The target was the protein component of ribonuclease P from the Bacteroidota/Chlorobiota group, possibly a single domain of it; this protein assists the enzyme's RNA in maturing transfer RNA. The binder was a nanobody. Every structure here was modelled, and every verdict on binding was a prediction drawn from those models, not a measurement.

Target sequence: MILRGKDNFTRIFSEARPVYGKQIDMRYIFFDDPAEGFKIAFIAGKKTGKAARRNRIKRLMREAYRLNRHNLEKSVAESGVGFHGALIARRSDTSYKTVEQDIIKLLDRAAKDPILAGAGQ

Starting nanobody sequence: QVQLQESGGGLVQAGGSLRLSCAASGRTSSLSAMGWFRQAPGKEREFVATIWLKSGRTYYTDSVKGRFTISRDNAKNTVYLQMNSLKPDDTAVYYCAASEYGLSLPGLPDSYDYWGQGTQVTVSS

The two are predicted to dock like this:
């Protein structure tokens, strides 16, 4: 899913506080309206390397997300909120295993966010 | 663009109650969440409660759960904080805060776009 719209794109990078992994950061915003949907972007800026390296790290992040997304997506759906997020690579010369370890921790933190964790209580 | 005005603060005896109000004015249609923070002298600003304006879902800091209730009146663009069983430790300046479009972390001041000027709550022992 590609994040579009000036307000959503701007808010992710200007207003969402980063959650840091070793090599990957995550930013996210919750919305009261579930019609905002669930959207996540995979980003590798030009500073992380040439196009082939950036495409590779994006592919690694997407695969790690695909294999580890269940708890976050379930928690968001059960909470009845919209979610827009981004996983942002700080470097591109790394292994899939290292990428996945970061992604697992980042998704776990997002799933435990007070907005999601407090919803049933 | 959005102005927030708190009211309802004052002096109250321990065990008593107060109700704070926060009226939003200006371009309020984009607001999605409103909440309350407090700051005692010499301390950092502390999250108290927040409410999603559309769904009505609420979040509270642990020290006020069961004693404080946040609510909203969307027709008046106003949120309320009903504070019961007040303790001297609740003494602080209470600030209203509001966020447009979304909310990243309800307990973090940086997640809110607009702030009121504050209202003093003093709880005597």
């Amino acid at each position: 899913m590609i994040l579009r719209g000036k307000d959503n794109f701007t808010r992710i990078f200007s207003e969402a506080r980063p959650v840091y992994g070793k090599q990957i950061d995550m930013r996210y915003i919750f919305f009261d309206d579930p019609a905002e949907g669930f959207k996540i972007a995979f980003i590798a800026g030009k500073k992380t390397g040439k196009a082939a390296r950036r495409n590779r790290i994006k592919r690694l992040m997407r695969e790690a997300y695909r294999l580890n997304r269940h708890n976050l997506e379930k928690s968001v759906a059960e909470s009845g909120v919209g979610f827009h997020g981004a996983l942002i690579a700080r470097r591109s010369d790394t292994s899939y295993k290292t990428v996945e370890q970061d992604i697992i921790k980042l998704l776990d933190r997002a799933a435990k966010d007070p907005i999601l964790a407090g919803a049933g209580q | 663009q959005v102005q927030l005005q708190e009211s309802g603060g004052g002096l109250v005896q321990a065990g008593g109650s107060l109700r704070l109000s926060c009226a939003a004015s200006g371009r309020t249609s984009s607001l999605s969440a409103m909440g309350w923070f407090r700051q005692a002298p010499g301390k950092e600003r502390e999250f108290v409660a927040t409410i999603w304006l559309k769904s009505g879902r609420t979040y509270y800091t642990d020290s006020v759960k069961g004693r404080f209730t946040i609510s909203r009146d969307n027709a008046k663009n106003t949120v309320y904080l009903q504070m019961n069983s007040l303790k001297p430790d609740d003494t602080a300046v209470y600030y209203c805060a509001a966020s447009e479009y979304g909310l990243s972390l309800p307990g973090l001041p940086d997640s809110y776009d607009y702030w009121g000027q504050g209202t003093q709550v003093t709880v005597s022992s």

Numbering runs sequentially along each chain. The target's site combined a greasy strand (Phe30, Phe31), a second greasy patch (Pro114, Ile115), acidic residues (Glu15, Asp32, Asp33) and basic ones (Arg11, Arg17). The starting binder met it with CDR2 and CDR3. Its Trp52 and Leu103 covered greasy surface, its Lys54 paired with target Asp33, and its Ser104 hydrogen-bonded to the backbone of target Tyr28.

The first variant combined Ser32→Arg in CDR1, Trp52→Lys in CDR2 and Asp113→Tyr in CDR3. Ser32 had only grazed target Asp32, Trp52 had covered target Phe30, Phe31, Asp32 and Ile115, and binder Asp113 had sat near target Glu15, a like charge. Think of the trio as a downgrade to predicted binding, and a large one; the starting design remained the running best. The model gave no trustworthy placement for the new residues. One likely factor was the swap of a broad aromatic for a charged lysine over greasy surface, though the three changes were not separated.

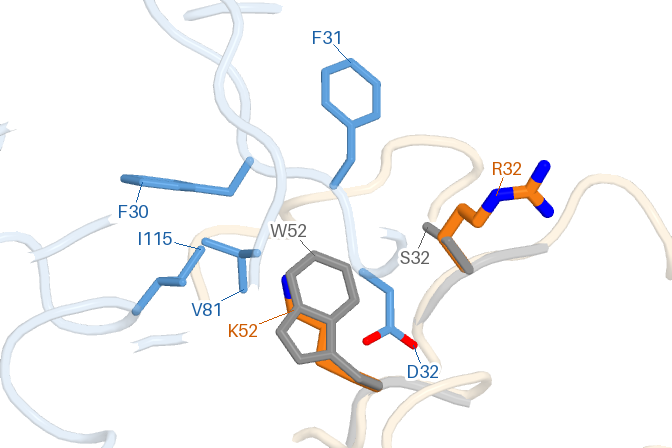
Trp52→Lys and Ser32→Arg laid onto the earlier design's pose, with old side chains gray, new ones orange and target Phe30, Phe31, Asp32, Val81 and Ile115 blue. In every panel, a dashed line is a polar contact in that particular model; the text goes by what most predictions agree on, which may be fewer bonds.

The next variant made one change in CDR3, Leu108→Gln. Leu108 had rested against target Arg17. The change appeared beneficial to predicted binding, by a plain margin, and was carried forward. Gln108 itself held no steady contact, but the neighbouring binder Asp110 now lay against Arg17. A polar side chain probably suited this charged surroundings better than a greasy one.

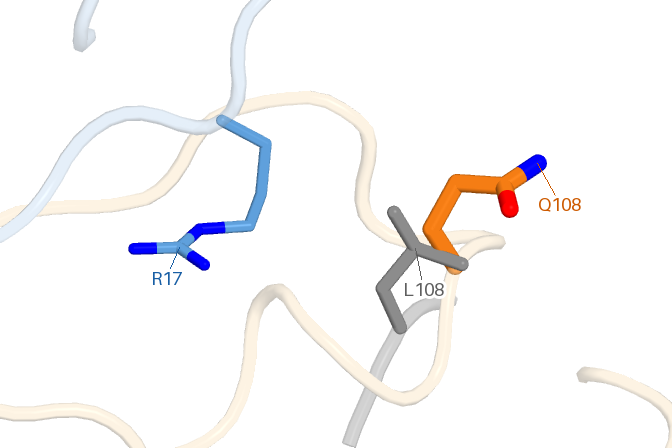
Leu108→Gln beside target Arg17.

Arg57→Lys, in CDR2, was tried alone. The arginine side chain had hydrogen-bonded to the backbone of target Ser79. For this change and predicted binding to the target, the direction was downward, plainly but not drastically, and Arg57 was kept. Lys57 still reached the backbone of Ser79 and added that of Gly80, so the contacts did not explain the loss.

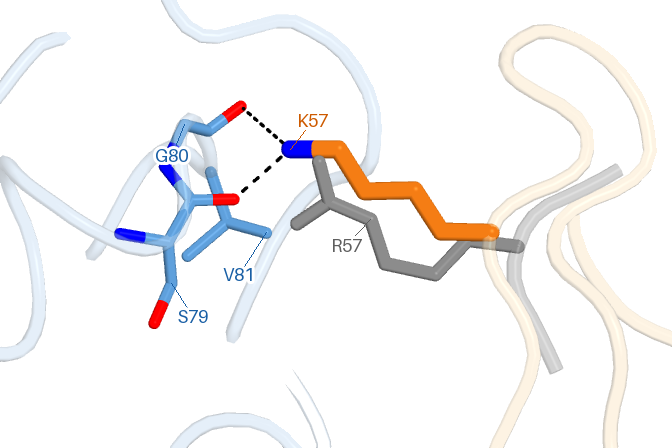
Arg57→Lys near target Ser79, Gly80 and Val81.

Three CDR3 changes came together next: Glu100→Gly, Gly102→Glu and Leu105→His. Glu100 had made no steady contact, Gly102 had skimmed target Ile29, Phe30 and Phe31, and Leu105 had hydrogen-bonded through its backbone to target Asp113. Predicted binding was examined for the combination, and the result was a large loss relative to the running best, which stood unchanged. No reliable pose emerged. Placing a bulky, charged glutamate where glycine had passed close to the greasy strand may have contributed, but no single change could be blamed.

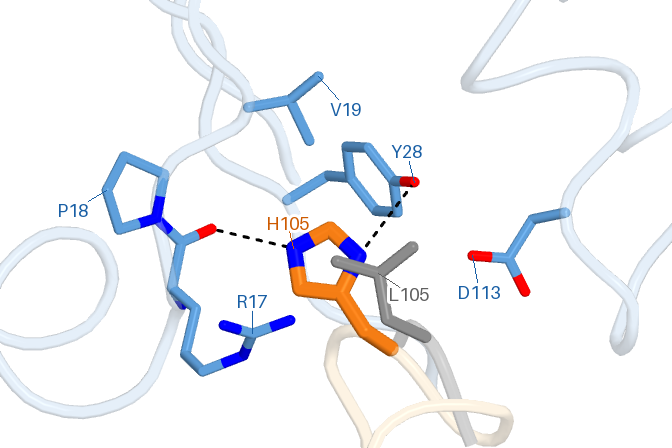
Leu105→His near target Arg17, Pro18, Val19, Tyr28 and Asp113.

Another variant joined Tyr59→Lys in CDR2 with Gly102→Leu and Leu105→Pro in CDR3. Tyr59 had lain over target Pro114, Ile115 and Ala119; Gly102 and Leu105 had the roles just described. The combined effect on the binder's hold was computed as much looser, and none of the three was kept. The new interface could not be modelled with confidence. A charged lysine was probably a poor replacement for tyrosine on a greasy patch, but its share of the loss was unknown.

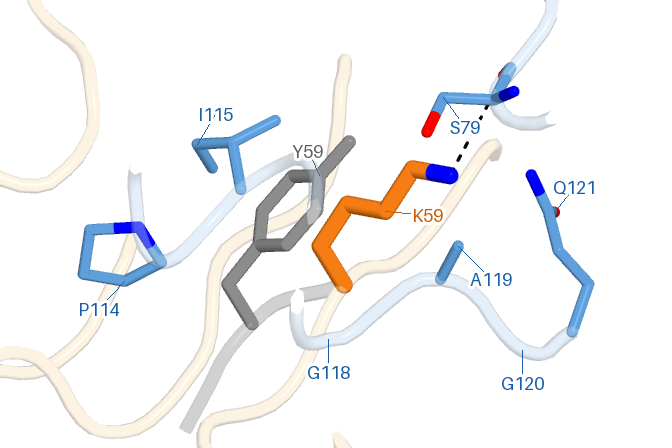
Tyr59→Lys near target Ser79, Pro114, Ile115, Gly118, Ala119, Gly120 and Gln121.

Tyr59→Asp then tested the same position by itself, with the same tyrosine contacts at stake. As long as this change was included, the binder was expected to underperform the running best by a wide margin, so Tyr59 stayed. The aspartate's placement was not dependable. Here the loss belonged to one change, and the likely reason was that a small, negatively charged side chain could not replace tyrosine's cover over Pro114 and Ile115.

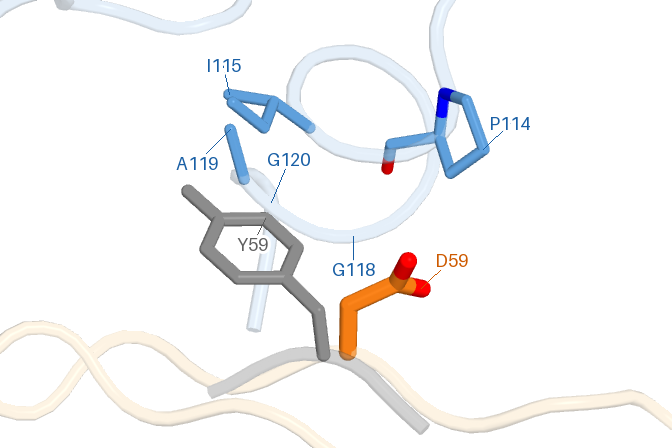
Tyr59→Asp near target Pro114, Ile115, Gly118, Ala119 and Gly120.

Trp52→Leu and Ser55→Glu in CDR2 were combined with Leu105→Arg in CDR3. Trp52 had covered Phe30, Phe31, Asp32 and Ile115 of the target; Ser55 had hydrogen-bonded to target Asp32 through both backbone and side chain; Leu105 had held target Asp113 through its backbone. Think of this set as a large predicted downgrade to binding; the running best was unaltered. The model found no convincing pose. Glutamate beside Asp32 would have set two negative charges against each other, a plausible contributor among three untested separately.

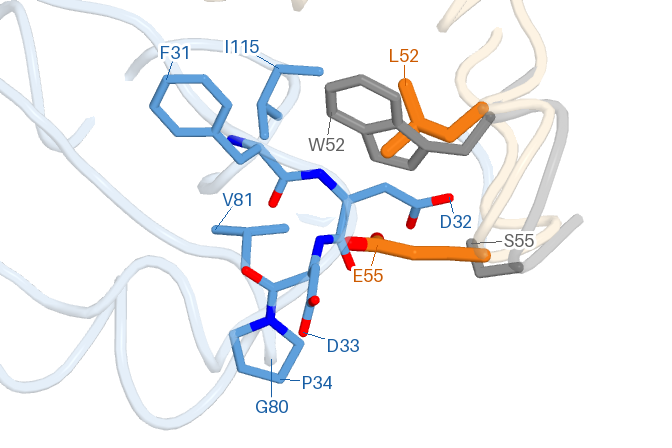
Trp52→Leu and Ser55→Glu laid onto the earlier design's pose, near target Phe31, Asp32, Asp33, Pro34, Gly80, Val81 and Ile115.

Lys54→Arg, also in CDR2, was tried alone. In the running best, Lys54 was only skimming target Asp32. The change appeared inconsequential for predicted binding, and lysine was retained. Arg54 gained hydrogen bonds to Asp32, from its own backbone and from its side chain to the aspartate's backbone, and rested on Asp32 and Asp33. Both residues are positively charged, which probably made them near equivalents beside this acidic pair.

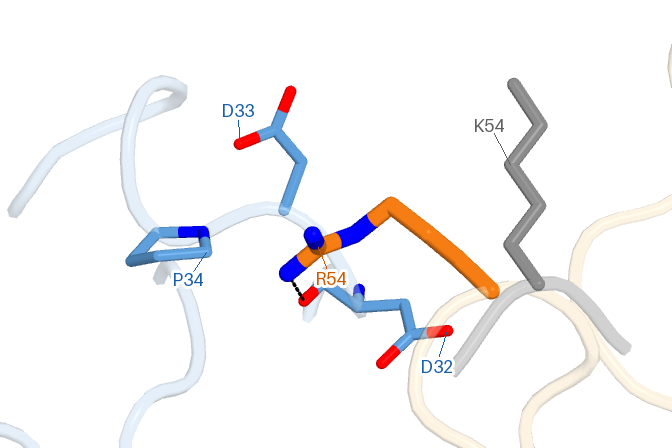
Lys54→Arg near target Asp32, Asp33 and Pro34.

The next CDR3 variant carried Leu103→Pro, Leu105→His and Pro106→Ile. Leu103 had paired backbone to backbone with target Phe30 and covered Ile115, Leu105 had held Asp113 through its backbone, and Pro106 had lain on Pro114 and Ile115. For the trio and predicted binding to the target, the direction was steeply downward, and it was dropped. Pro103 merely grazed Ile115, His105 moved onto Arg17, Ile106 kept only Ile115, and Ser104 lost its bond to Tyr28. Proline is ill suited to backbone pairing, which may explain part of the loss.

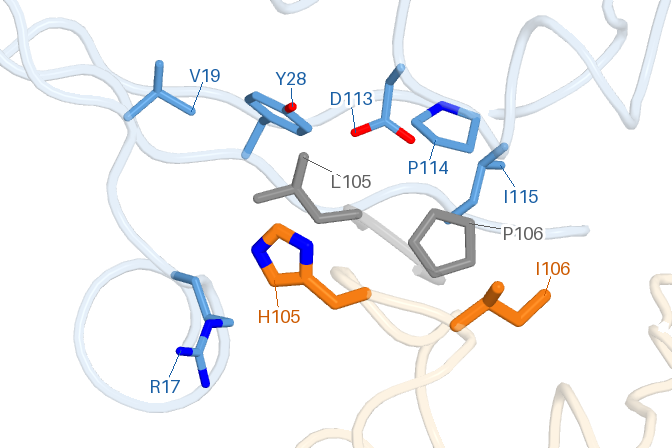
Leu105→His and Pro106→Ile near target Arg17, Val19, Tyr28, Asp113, Pro114 and Ile115.

Leu103→Gly, Ser104→Gln and Pro106→Val followed, again in CDR3. Leu103 and Pro106 had the contacts just given, while Ser104 had bonded through its side chain to the backbone of target Tyr28 and touched Phe30. Predicted binding was examined for the set, and the result was a large loss relative to the running best, which was kept. Gly103 only brushed Phe30, Gln104 skimmed several residues without a hydrogen bond, and Val106 retained Ile115 alone. Binder Trp52 gained Val81, but Asp110 left Arg17. The loss of leucine's greasy side chain and backbone pairing probably mattered, though the changes were not isolated.

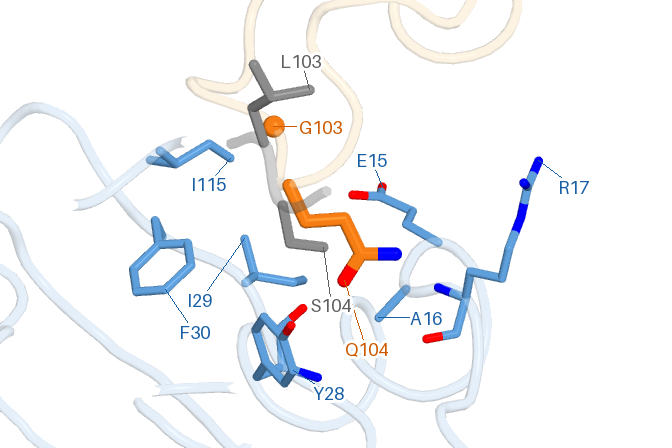
Ser104→Gln and Leu103→Gly near target Glu15, Ala16, Arg17, Tyr28, Ile29, Phe30 and Ile115.

Asp113→Lys, late in CDR3, was a single change. Binder Asp113 had sat close to target Glu15, negative near negative. The effect on the binder's hold was predicted to be tighter, by a plain margin, and Lys113 joined the running best. It made no steady contact of its own, so the likeliest benefit was the removal of the like-charge clash.

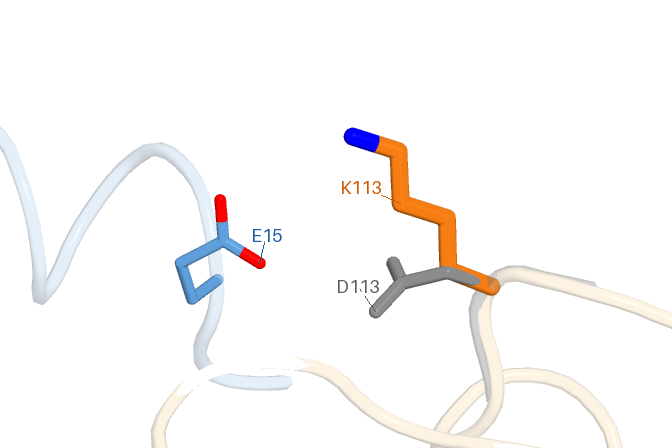
Asp113→Lys near target Glu15.

Three CDR2 changes were then combined: Ser55→Ala, Arg57→Ser and Tyr59→Ile. Ser55 had bonded to Asp32 through backbone and side chain, Arg57 had formed a salt bridge with Asp32 and a hydrogen bond to the backbone of Ser79, and Tyr59 had covered Pro114 and Ile115 while bonding to the latter's backbone. As long as the trio was included, the binder was expected to fall far short of the running best, which did not change. Its pose was too uncertain to read. The changes removed polar and charged groups that had faced Asp32, a reasonable partial explanation.

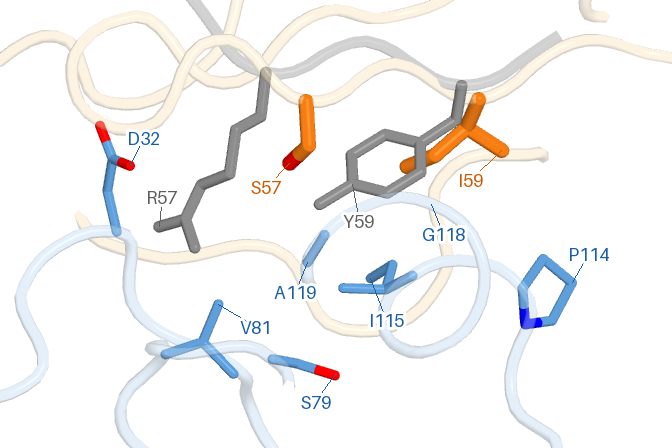
Arg57→Ser and Tyr59→Ile near target Asp32, Ser79, Val81, Pro114, Ile115, Gly118 and Ala119.

Trp52→Ser was next joined to Tyr101→Phe and Gly102→Leu in CDR3. Trp52 still covered Phe30, Phe31, Asp32 and Ile115; Tyr101 skimmed Arg11, Glu15 and Phe31; Gly102 passed close to Ile29, Phe30 and Phe31. Think of the combination as a downgrade to predicted binding, again a large one, with nothing carried forward. No credible new contacts could be assigned. Small, polar serine could not have matched tryptophan's greasy cover, but the other two changes may also have contributed.

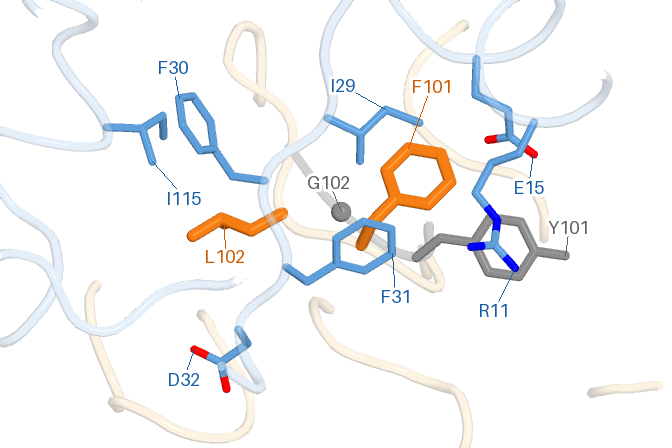
Gly102→Leu and Tyr101→Phe near target Arg11, Glu15, Ile29, Phe30, Phe31, Asp32 and Ile115.

Trp52→His and Lys54→Arg were combined with Leu105→Tyr. Trp52 had its usual contacts, Lys54 bonded to Asp32 through its backbone, and Leu105 lay on Tyr28 while its backbone held Asp113. Together the changes appeared strongly detrimental to predicted binding, and the running best stood. Arg54 kept the Asp32 bond and gained a salt bridge with Asp33, and Tyr105 kept its old contacts while adding Val19 and a hydrogen bond to Tyr28. His52, however, touched only Asp32. Losing greasy cover there was the likeliest weakness, though not a proven one.

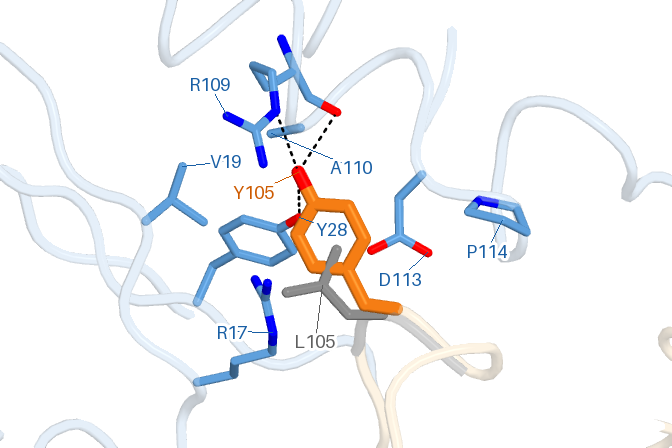
Leu105→Tyr near target Arg17, Val19, Tyr28, Arg109, Ala110, Asp113 and Pro114.

Ser104→Ala tested one CDR3 position alone. The serine side chain had bonded to the backbone of Tyr28 and rested on Tyr28 and Phe30. For this change and predicted binding to the target, the direction was downward, by a plain margin, and Ser104 was retained. Ala104 lay against Ala16 instead, and binder Tyr59 lost Pro114. Alanine cannot make a side-chain hydrogen bond, which probably accounted for much of the loss.

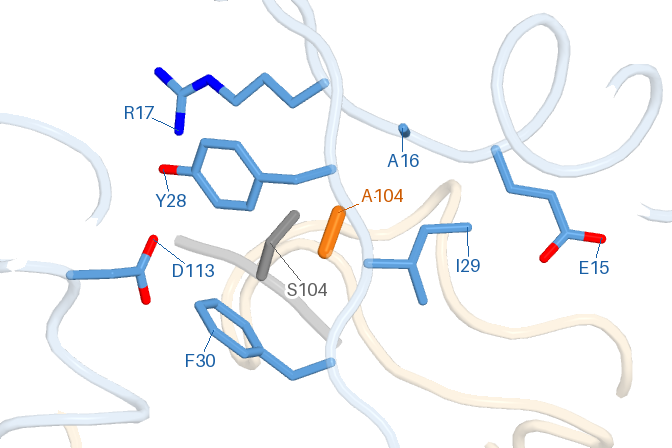
Ser104→Ala near target Glu15, Ala16, Arg17, Tyr28, Ile29, Phe30 and Asp113.

Trp52→Phe and Tyr59→Val in CDR2 were combined with Glu100→Arg in CDR3. Trp52 had covered Phe30, Phe31, Asp32 and Ile115; Tyr59 had covered Pro114 and Ile115 and bonded to the latter's backbone; Glu100 had made no steady contact. Predicted binding was examined for the trio, and the result was a plain gain over the running best, so all three were adopted. Phe52 kept Asp32 and Ile115, Val59 kept Pro114 and Ile115, and Arg100 formed a salt bridge with Glu15. Lys113 also reached Glu15 and the backbone of Ser14, while Ser104 lost Phe30. The new opposite-charge pairing was the clearest likely benefit, but the three contributions were not separated.

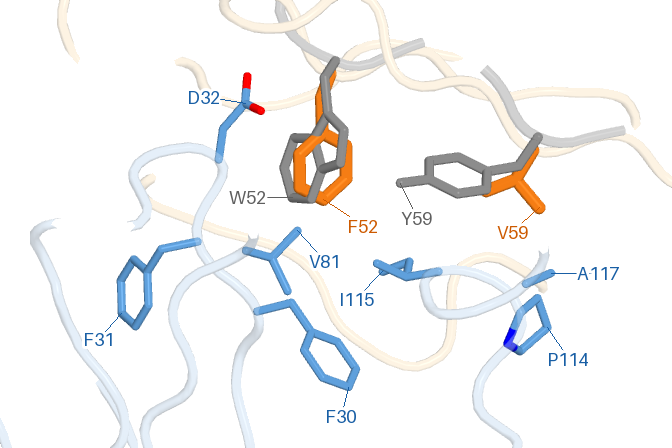
Trp52→Phe and Tyr59→Val near target Phe30, Phe31, Asp32, Val81, Pro114, Ile115 and Ala117.

That variant was the overall best, predicted to bind far better than the starting design. It carried Trp52→Phe, Tyr59→Val, Glu100→Arg, Leu108→Gln and Asp113→Lys.

Final nanobody sequence: QVQLQESGGGLVQAGGSLRLSCAASGRTSSLSAMGWFRQAPGKEREFVATIFLKSGRTVYTDSVKGRFTISRDNAKNTVYLQMNSLKPDDTAVYYCAASRYGLSLPGQPDSYKYWGQGTQVTVSS

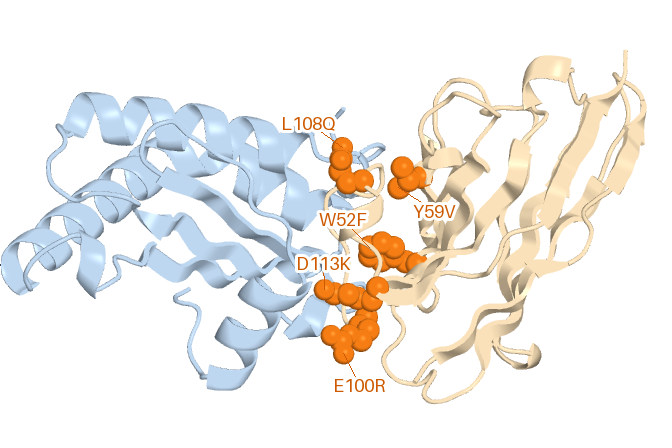
The whole final complex, with the target pale blue, the binder pale orange and the side chains that differ from the start shown as orange spheres.

For this target, the predictions favored a binder with greasy cover at the centre and matched charge around it. Position 52 appeared to want an aromatic: Phe served within the best design, while Lys, Leu, Ser and His all appeared in failed combinations. Position 59 favored an uncharged, greasy-leaning side chain over Pro114 and Ile115. Asp failed there alone, Val succeeded in company, and Ile remained unresolved. Leu103 and Pro106 were best left in place, although their replacements were tested only in groups.

Around that core, a basic residue at 54 suited Asp32 and Asp33, with Lys and Arg nearly equal. Arg57 was preferred to Lys, and Ser104 to Ala. Ser55, Gly102 and Leu105 should probably be kept, since every combination that altered them lost heavily, but none was tested alone. Near Glu15, the predictions favored positive charge: Lys at 113 on its own evidence, and Arg at 100 with less certainty. Gln suited position 108, close to Arg17, better than Leu. The main things to avoid were negative charge facing Glu15 or the Pro114 and Ile115 patch, and, more tentatively, negative charge beside Asp32 or bulk at position 102.